Nanobody mutations against a Haladaptatus DUF7344 protein

The target is a DUF7344 domain-containing protein from Haladaptatus.

Target sequence: MVQSESIRLDAVFNILSDGERRRVMNHLTNASDGTATLEELATLGNDSAGSEVRLRHIHLPRLDAAKLIEYDARTETIRYHDSPLLENILDCCLESDPAL

Starting nanobody, numbered sequentially like the target: QVQLVESGGSLVQPGGSLRLSCAASGRTFDIKYMGWFRQAPGKEREFVAAIRWIGGNTNYADSAKGRFTLSRDNTKNTVYLQMNSLKPDDTAVYYCAAALRLGGGVNPSNYDYWGQGTQVTVSS

Computed backbone of the complex, before any changes:
């Protein structure tokens, strides 16, 4: 079994400092197969068109660079990349503020 | 370490209902996800439903959607599977499982702890 590379605490806090990224990661970690399409993620908020632009150009690149997701551009599918530290912090966020 | 104990399995007629429960004990604050799986004679174990420990998000197999409801009692370390409109095809040993990691809850290999199972029989 290949062990996933751990990410540092600073990187996780930087990623989770943005509400859209918190909701994206929450959705992915709740998904039964750990995946979502760009379309699904874009509809999480009230502004699907604006969300899609931010996802494509800001959020997905940052999540990918932090090794929290893998993005397949052909299918526009995002796969969660296992991160115990991120999961613990998200749970803390969810307990304190269910709206994230 | 986490211990899981299922209960509630029984013989029921088609169209009937059952409520399964799974009580968790031990290091339950390590749990991220609880799931139910089932295994019919001669078949592979299959996913039924799963619930995130914090927040309560649920996922269901297609065969369970609309008939089964998974819930958690926040005051107890217990999850419940309410099974309605039971069919003979639902006959199986039902297993409770707990995972220490999020993501991919349909995959039994992601679950770290398993109960002993409870038999559900739906017979006309």
């Amino acid at each position: 079994m290949v062990q996933s590379e751990s990410i540092r605490l600073d990187a996780v806090f930087n990623i989770l400092s943005d509400g859209e990224r918190r909701r994206v990661m929450n959705h992915l970690t709740n998904a039964s197969d750990g995946t979502a399409t760009l379309e699904e993620l874009a509809t999480l908020g009230n502004d699907s068109a604006g969300s899609e632009v931010r996802l494509r150009h800001i959020h997905l690149p940052r999540l990918d660079a932090a090794k929290l997701i893998e993005y397949d551009a052909r299918t526009e599918t995002i796969r969660y990349h296992d991160s115990p530290l991120l999961e613990n912090i998200l749970d803390c966020c969810l307990e304190s503020d269910p709206a994230l | 370490q986490v211990q899981l104990v299922e209960s509630g399995g029984s013989l029921v007629q088609p169209g009937g209902s059952l409520r399964l429960s799974c009580a968790a004990s031990g290091r339950t604050f390590d749990i991220k996800y609880m799931g139910w799986f089932r295994q019919a004679p001669g078949k592979e174990r299959e996913f039924v439903a799963a619930i995130r420990w914090i927040g309560g998000n649920t996922n269901y197999a297609d065969s369970a959607k609309g008939r089964f409801t998974l819930s958690r009692d926040n005051t107890k370390n217990t999850v419940y599977l309410q099974m309605n409109s039971l069919k003979p095809d639902d006959t199986a040993v039902y297993y409770c499982a707990a995972a220490l990691r999020l993501g991919g809850g349909v995959n039994p290999s992601n679950y770290d702890y398993w109960g002993q199972g409870t038999q559900v029989t739906v017979s006309s």

All structures and binding changes described here are computational predictions, not measurements.

1. Problem: The reference, meaning the best design so far, is the starting nanobody. In its CDR2, R52 hydrogen-bonds to target N26 and N30 and forms a salt bridge with D91, while I54 packs against target D91 and E95. What does R52→K + I54→F do? Solution: Predicted binding is greatly reduced, and no reliable complex emerges. Lysine keeps the charge but probably cannot bridge several partners as arginine's branched tip does. The bulkier phenylalanine may also fit poorly.

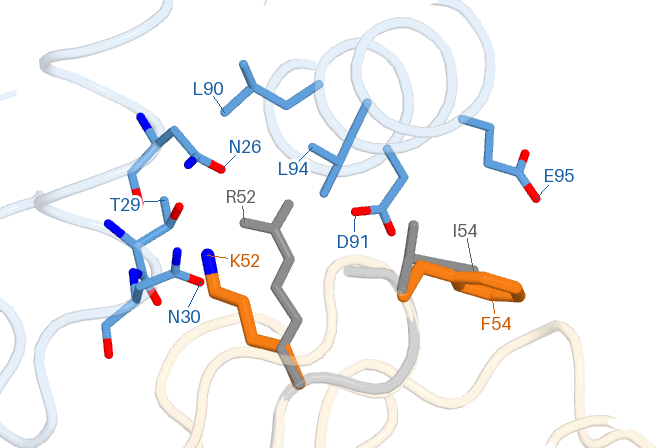
R52→K + I54→F laid onto the reference pose near target N26, N30, D91 and E95, with old side chains gray, new ones orange and target residues blue. Here and below, any dashes link polar atoms that lie close in one sampled model; the text counts only contacts that most of the models share.

2. Problem: Y33 in CDR1 grazes target N30, and G105 in CDR3 makes a backbone hydrogen bond with target S32. How does Y33→F + G105→L fare? Solution: Predicted binding is improved, and this design becomes the reference. F33 lightly touches target T29 and N30. L105 keeps the backbone bond and packs on S32, while the nanobody's N59 stops doing so. Either the new packing or the removal of tyrosine's hydroxyl could be responsible.

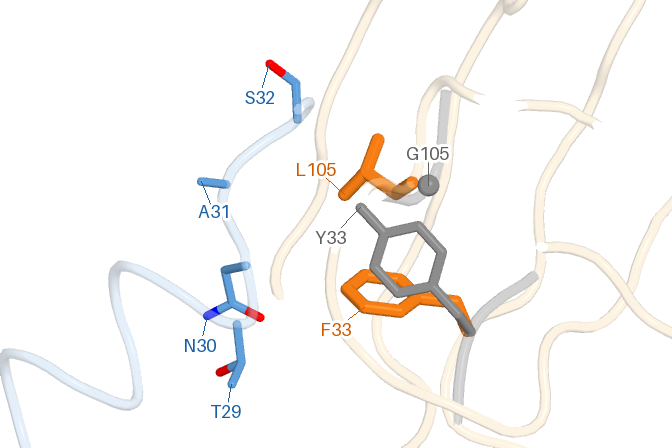
Y33→F + G105→L with target T29, N30, A31 and S32.

3. Problem: N107 in CDR3 has no lasting contact with the target. What follows from N107→S? Solution: The mutation is predicted to be neutral and is not kept. Serine makes no steady contact either, so exchanging these small polar residues probably leaves the interface undisturbed.

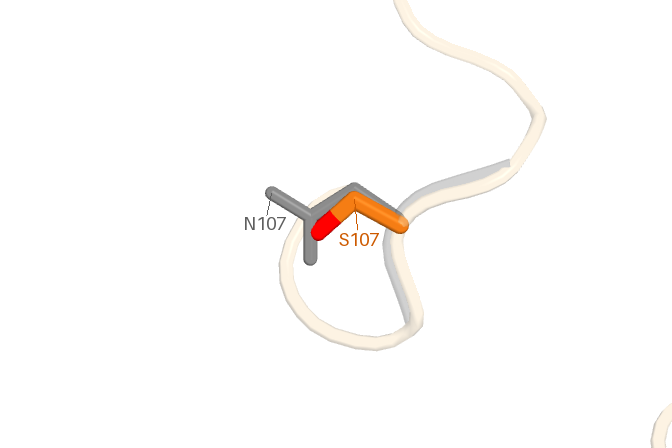
N107→S, with no target residue close enough to be drawn.

4. Problem: In CDR3, G104 skims the target loop from A31 to G34, and V106 both packs on target S32 and pairs with its backbone. What is the effect of G104→L + V106→K? Solution: The pair is predicted to be strongly deleterious, leaving no dependable binding pose. Lysine might seem a match for the nearby target D33, but larger side chains may crowd loops that meet backbone to backbone. Losing glycine's flexibility could also matter.

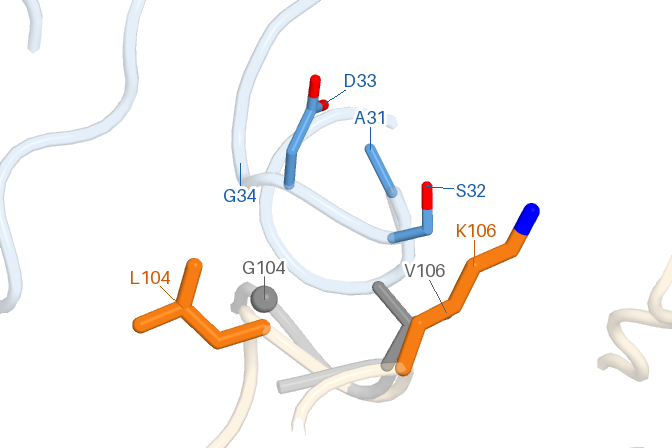
G104→L + V106→K with target A31, S32, D33 and G34.

5. Problem: L105 packs on target S32 and bonds to its backbone, whereas N110, further along CDR3, has no steady target contact. How does L105→S + N110→S compare? Solution: Predicted binding is improved, so both mutations enter the reference. S105 retains the backbone bond without the packing, and the nanobody's N59 rests on S32 again. S110 stays clear of the target. Leucine's packing is evidently dispensable, and a small polar residue may suit this polar loop, though an indirect effect of S110 is possible.

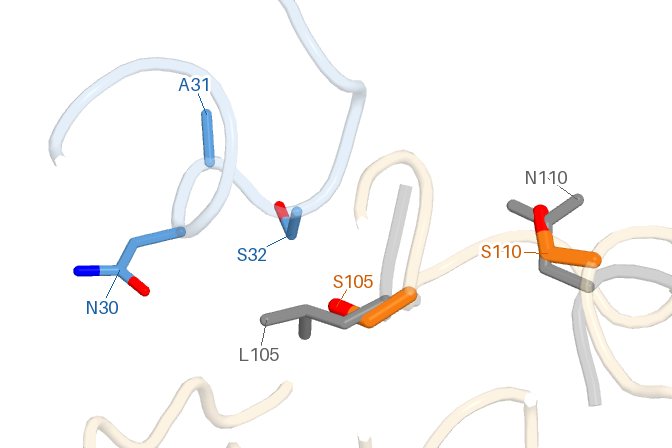
L105→S + N110→S with target N30, A31 and S32.

6. Problem: I54 lies against D91 and E95 on a target helix, and L100 in CDR3 just reaches target E87. What happens with I54→V + L100→V? Solution: Predicted binding is essentially unchanged, and the reference stands. V54 packs on D91, L94 and E95, while V100 still only brushes E87. Valine preserves isoleucine's branched, nonpolar character, which is probably enough at position 54.

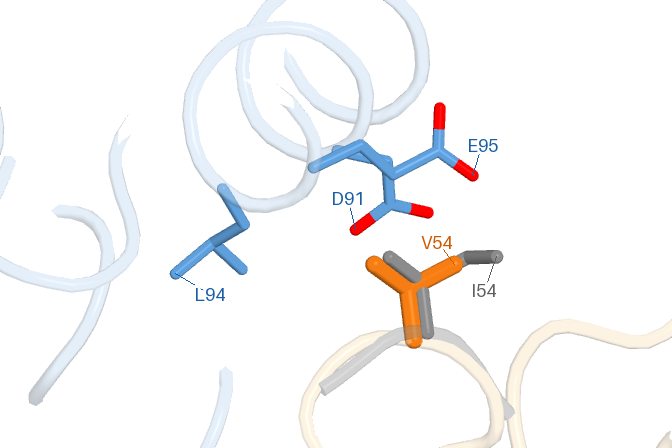
I54→V with target D91, L94 and E95.

7. Problem: In the reference, R52 hydrogen-bonds to target N26, T29 and N30 and pairs with the charge of D91, and I54 packs on target D91 and E95. What does R52→Q + I54→K bring? Solution: Predicted binding is sharply reduced, with no trustworthy placement on the target. Glutamine cannot form the salt bridge, and a positive charge at position 54, despite the acidic neighbors, does not rescue the design. Losing arginine is a plausible cause, although position 54 changes too.

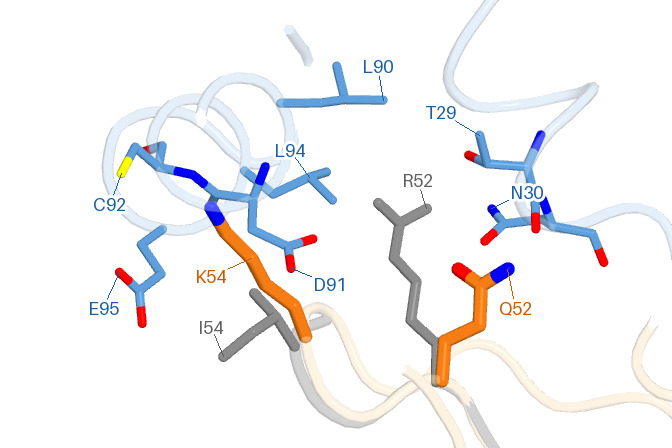
R52→Q + I54→K laid onto the reference pose near target T29, N30, D91 and E95.

8. Problem: G103 in CDR3 makes only glancing contact with target T29, A31 and Y80 in the current reference. What comes of adding a methyl group with G103→A? Solution: The mutation is predicted to be deleterious and is dropped. A103 forms a backbone hydrogen bond with T29 and packs on Y80, so the contacts do not explain the loss. The loop may need a backbone shape that glycine adopts more easily.

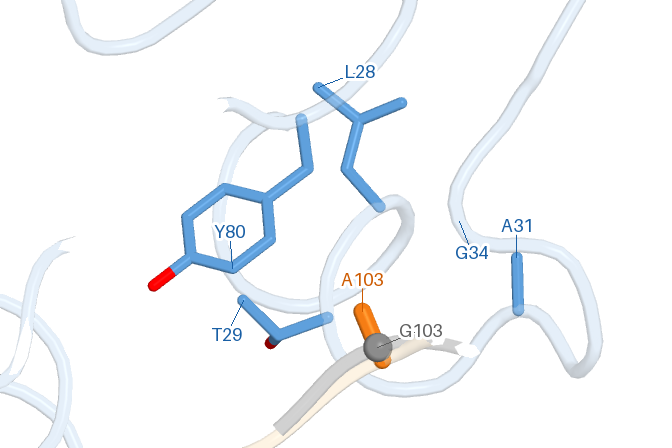
G103→A with target T29, A31 and Y80.

9. Problem: V106 packs on target S32 and D33 and shares a backbone hydrogen bond with S32. How does the design respond to V106→G? Solution: The mutation is predicted to be beneficial and joins the reference. G106 gives up the packing but keeps the bond to S32, and the nanobody's G104 gains a backbone bond with target A31. Removing the side chain probably lets CDR3 settle more closely along the target loop.

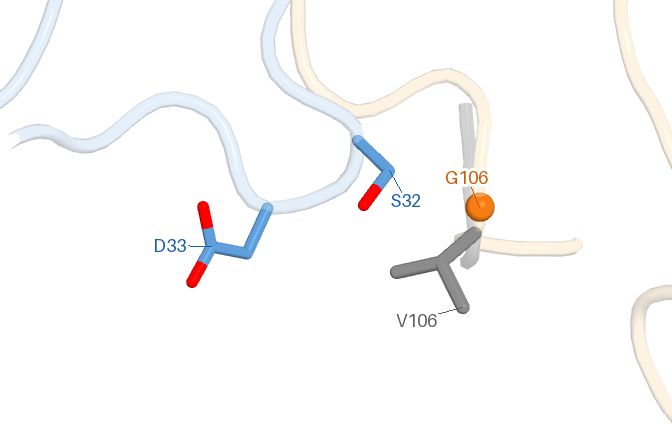
V106→G with target S32 and D33.

10. Problem: I54 packs on target D91 and E95. L102 in CDR3 packs on target T29 and E87, and its backbone hydrogen-bonds to E87. What is the result of I54→Q + L102→H? Solution: Predicted binding is heavily reduced, and the pose becomes uncertain. Both mutations replace an aliphatic side chain with a more polar one. The target residues are polar too, but their carbon portions may offer surfaces better suited to nonpolar packing.

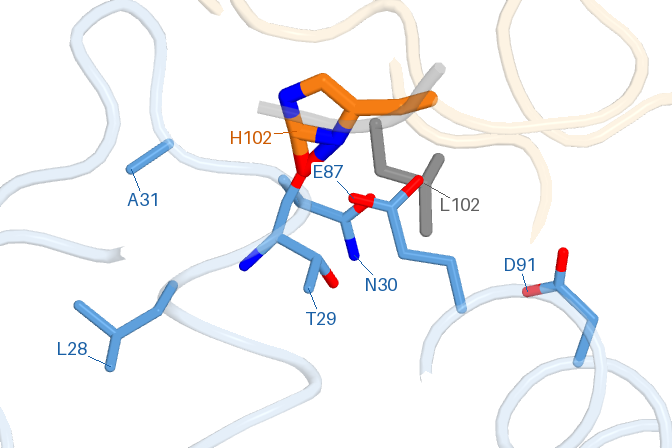
L102→H with target T29, E87 and D91.

11. Problem: S105 and G106 each make a backbone hydrogen bond with target S32. What does S105→I + G106→F do to this part of CDR3? Solution: The combination is predicted to be highly deleterious, and no credible complex is found. Position 105 has already accommodated leucine, while position 106 gained from losing its side chain, so phenylalanine is the likelier obstacle. Isoleucine, which branches next to the backbone, could also contribute.

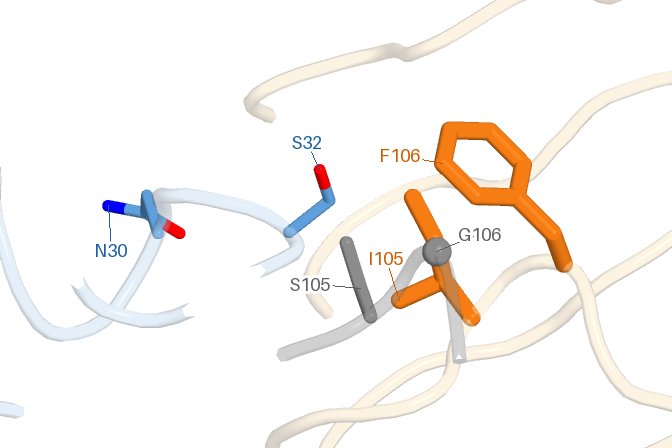
S105→I + G106→F with target N30 and S32.

12. Problem: N57 in CDR2 rests against target N30. How does N57→S perform? Solution: Predicted binding is about unchanged, and N57 stays. S57 hydrogen-bonds to N30, and the nanobody's R101 gains a salt bridge with target E87. These new polar contacts bring no net gain, perhaps because they merely replace interactions with water.

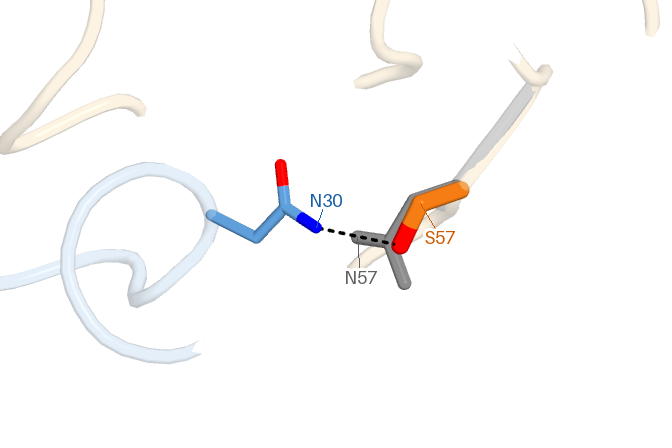
N57→S with target N30.

13. Problem: F33 lightly touches target T29 and N30, while L102 packs on target T29 and E87 and bonds to E87 through its backbone. What follows from F33→Y + L102→D? Solution: Predicted binding is severely reduced, with no well-defined pose. Tyrosine was tolerated in the starting nanobody, so suspicion falls mainly on aspartate. It removes leucine's nonpolar surface and would put a negative charge beside E87.

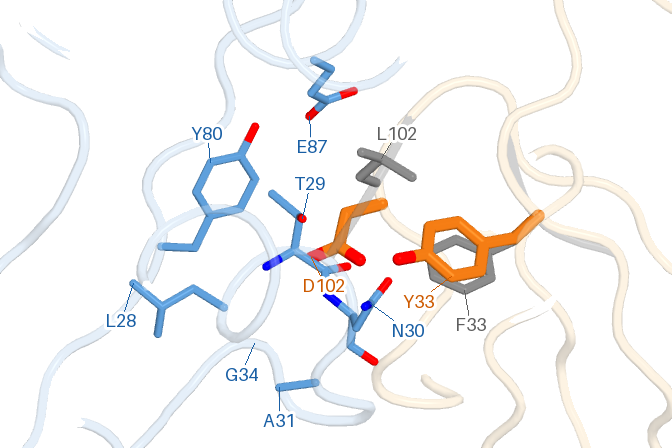
F33→Y + L102→D laid onto the reference pose near target T29, N30 and E87.

14. Problem: N57 packs on target N30, and G104 makes a backbone hydrogen bond with target A31. How does N57→I + G104→K fare? Solution: The pair is predicted to be deleterious, so the reference remains. I57 and K104 preserve those contacts, but the nanobody's R52 loses its hydrogen bond to target T29. Either larger side chain might shift the fit enough to disturb the arginine.

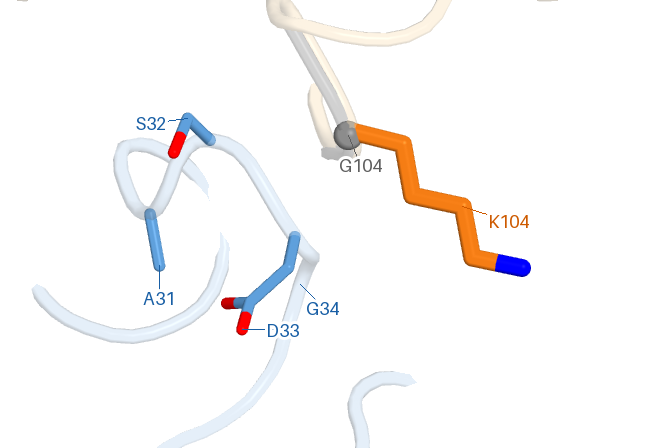
G104→K with target A31, S32, D33 and G34.

15. Problem: I54 lies against target D91 and E95, and L102 against target T29 and E87, with a backbone bond to the latter. What is the effect of I54→F + L102→E? Solution: The design is predicted to be strongly deleterious and has no reliable pose. Glutamate would probably be repelled by the acidic E87 and D91. F54 also appeared in design 1, however, and may share the blame.

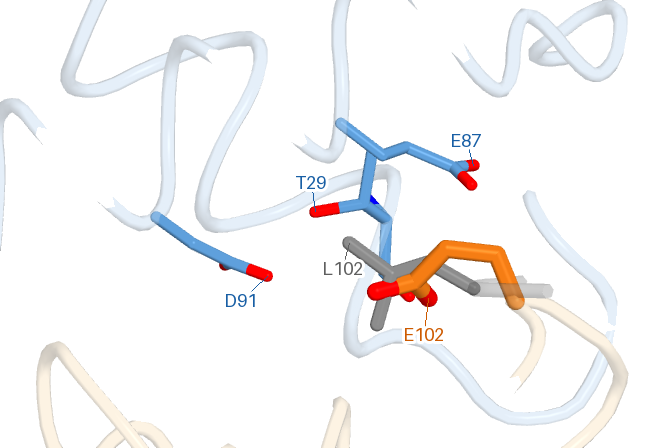
L102→E with target T29, E87 and D91.

16. Problem: L102 packs on target T29 and E87 and bonds to E87, while G104 pairs with the backbone of target A31. What happens with L102→K + G104→S? Solution: Predicted binding is greatly reduced, and the nanobody cannot be placed with confidence. Designs with either charge at position 102 have now fared poorly, suggesting that nonpolar packing matters more there than complementing E87. Serine may also restrict a backbone that needs glycine at 104.

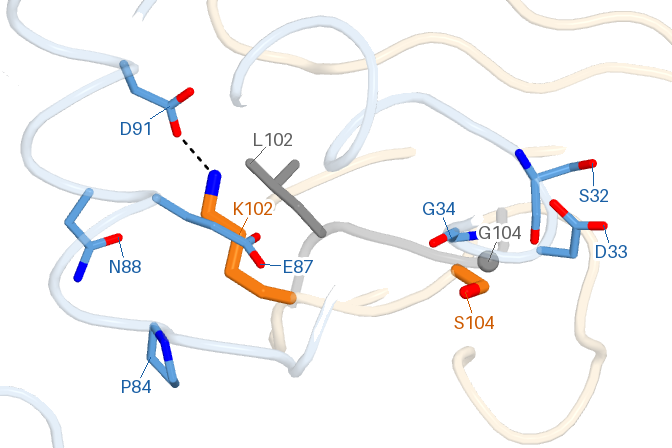
L102→K + G104→S with target S32, D33, E87 and D91.

17. Problem: R101 in CDR3 packs on target P84, and G106 makes a backbone hydrogen bond with target S32. What does R101→S + G106→L do? Solution: Predicted binding is markedly reduced. S101 only grazes target D82 and E87, and L106 packs on S32 without the backbone bond. The nanobody's G103 and G104 also lose backbone bonds to target T29 and A31. Leucine probably pries the loops apart, though losing arginine's packing may add to the cost.

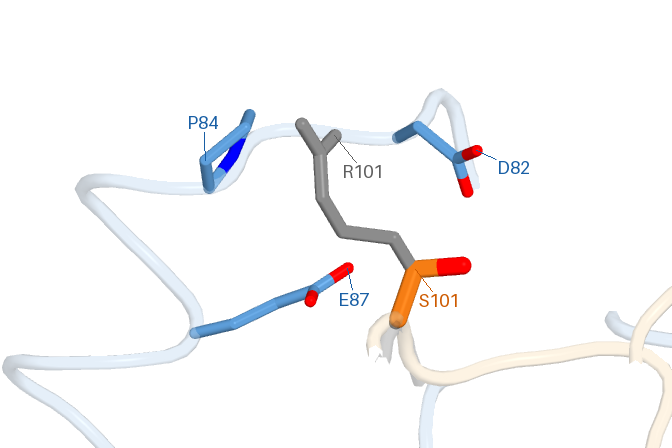
R101→S with target D82, P84 and E87.

The best overall is design 9, which differs from the start by Y33→F + G105→S + V106→G + N110→S. Its predicted binding is greatly improved over the starting nanobody, and its interface is modelled with confidence.

Final sequence: QVQLVESGGSLVQPGGSLRLSCAASGRTFDIKFMGWFRQAPGKEREFVAAIRWIGGNTNYADSAKGRFTLSRDNTKNTVYLQMNSLKPDDTAVYYCAAALRLGGSGNPSSYDYWGQGTQVTVSS

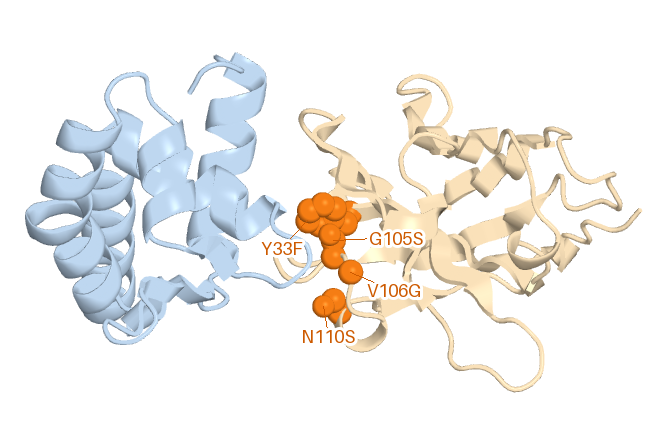
The final complex, with the target pale blue, the nanobody pale orange and side chains that differ from the start as orange spheres.

The predictions favor a small, flexible CDR3 stretch that pairs backbone to backbone with target T29, A31 and S32. That means glycine at nanobody positions 103, 104 and 106, with serine at 105 in the best design. Single mutations support glycine at 103 and 106, while the evidence for 104 comes from pairs. F33 and S110 also arrived with partners, so their own value is uncertain.

Along the target helices, the predictions favor keeping nanobody R52, which links target N26, T29, N30 and D91, and aliphatic packing from L102 and from isoleucine or valine at 54. These preferences also rest on paired mutations. Nanobody K32, untested here, bonds to target N88 and D91, while N59 bonds to the backbone of target N30 and R101 packs on target P84. Nanobody positions 57 and 107 tolerate serine, and 100 tolerates valine.

The predictions argue against bulk at nanobody positions 104 and 106, polar or charged replacements at 54 and 102, phenylalanine at 54 and giving up R52. Extra contacts alone are a poor guide, since the modelled fit of the backbone appears to matter more on this target.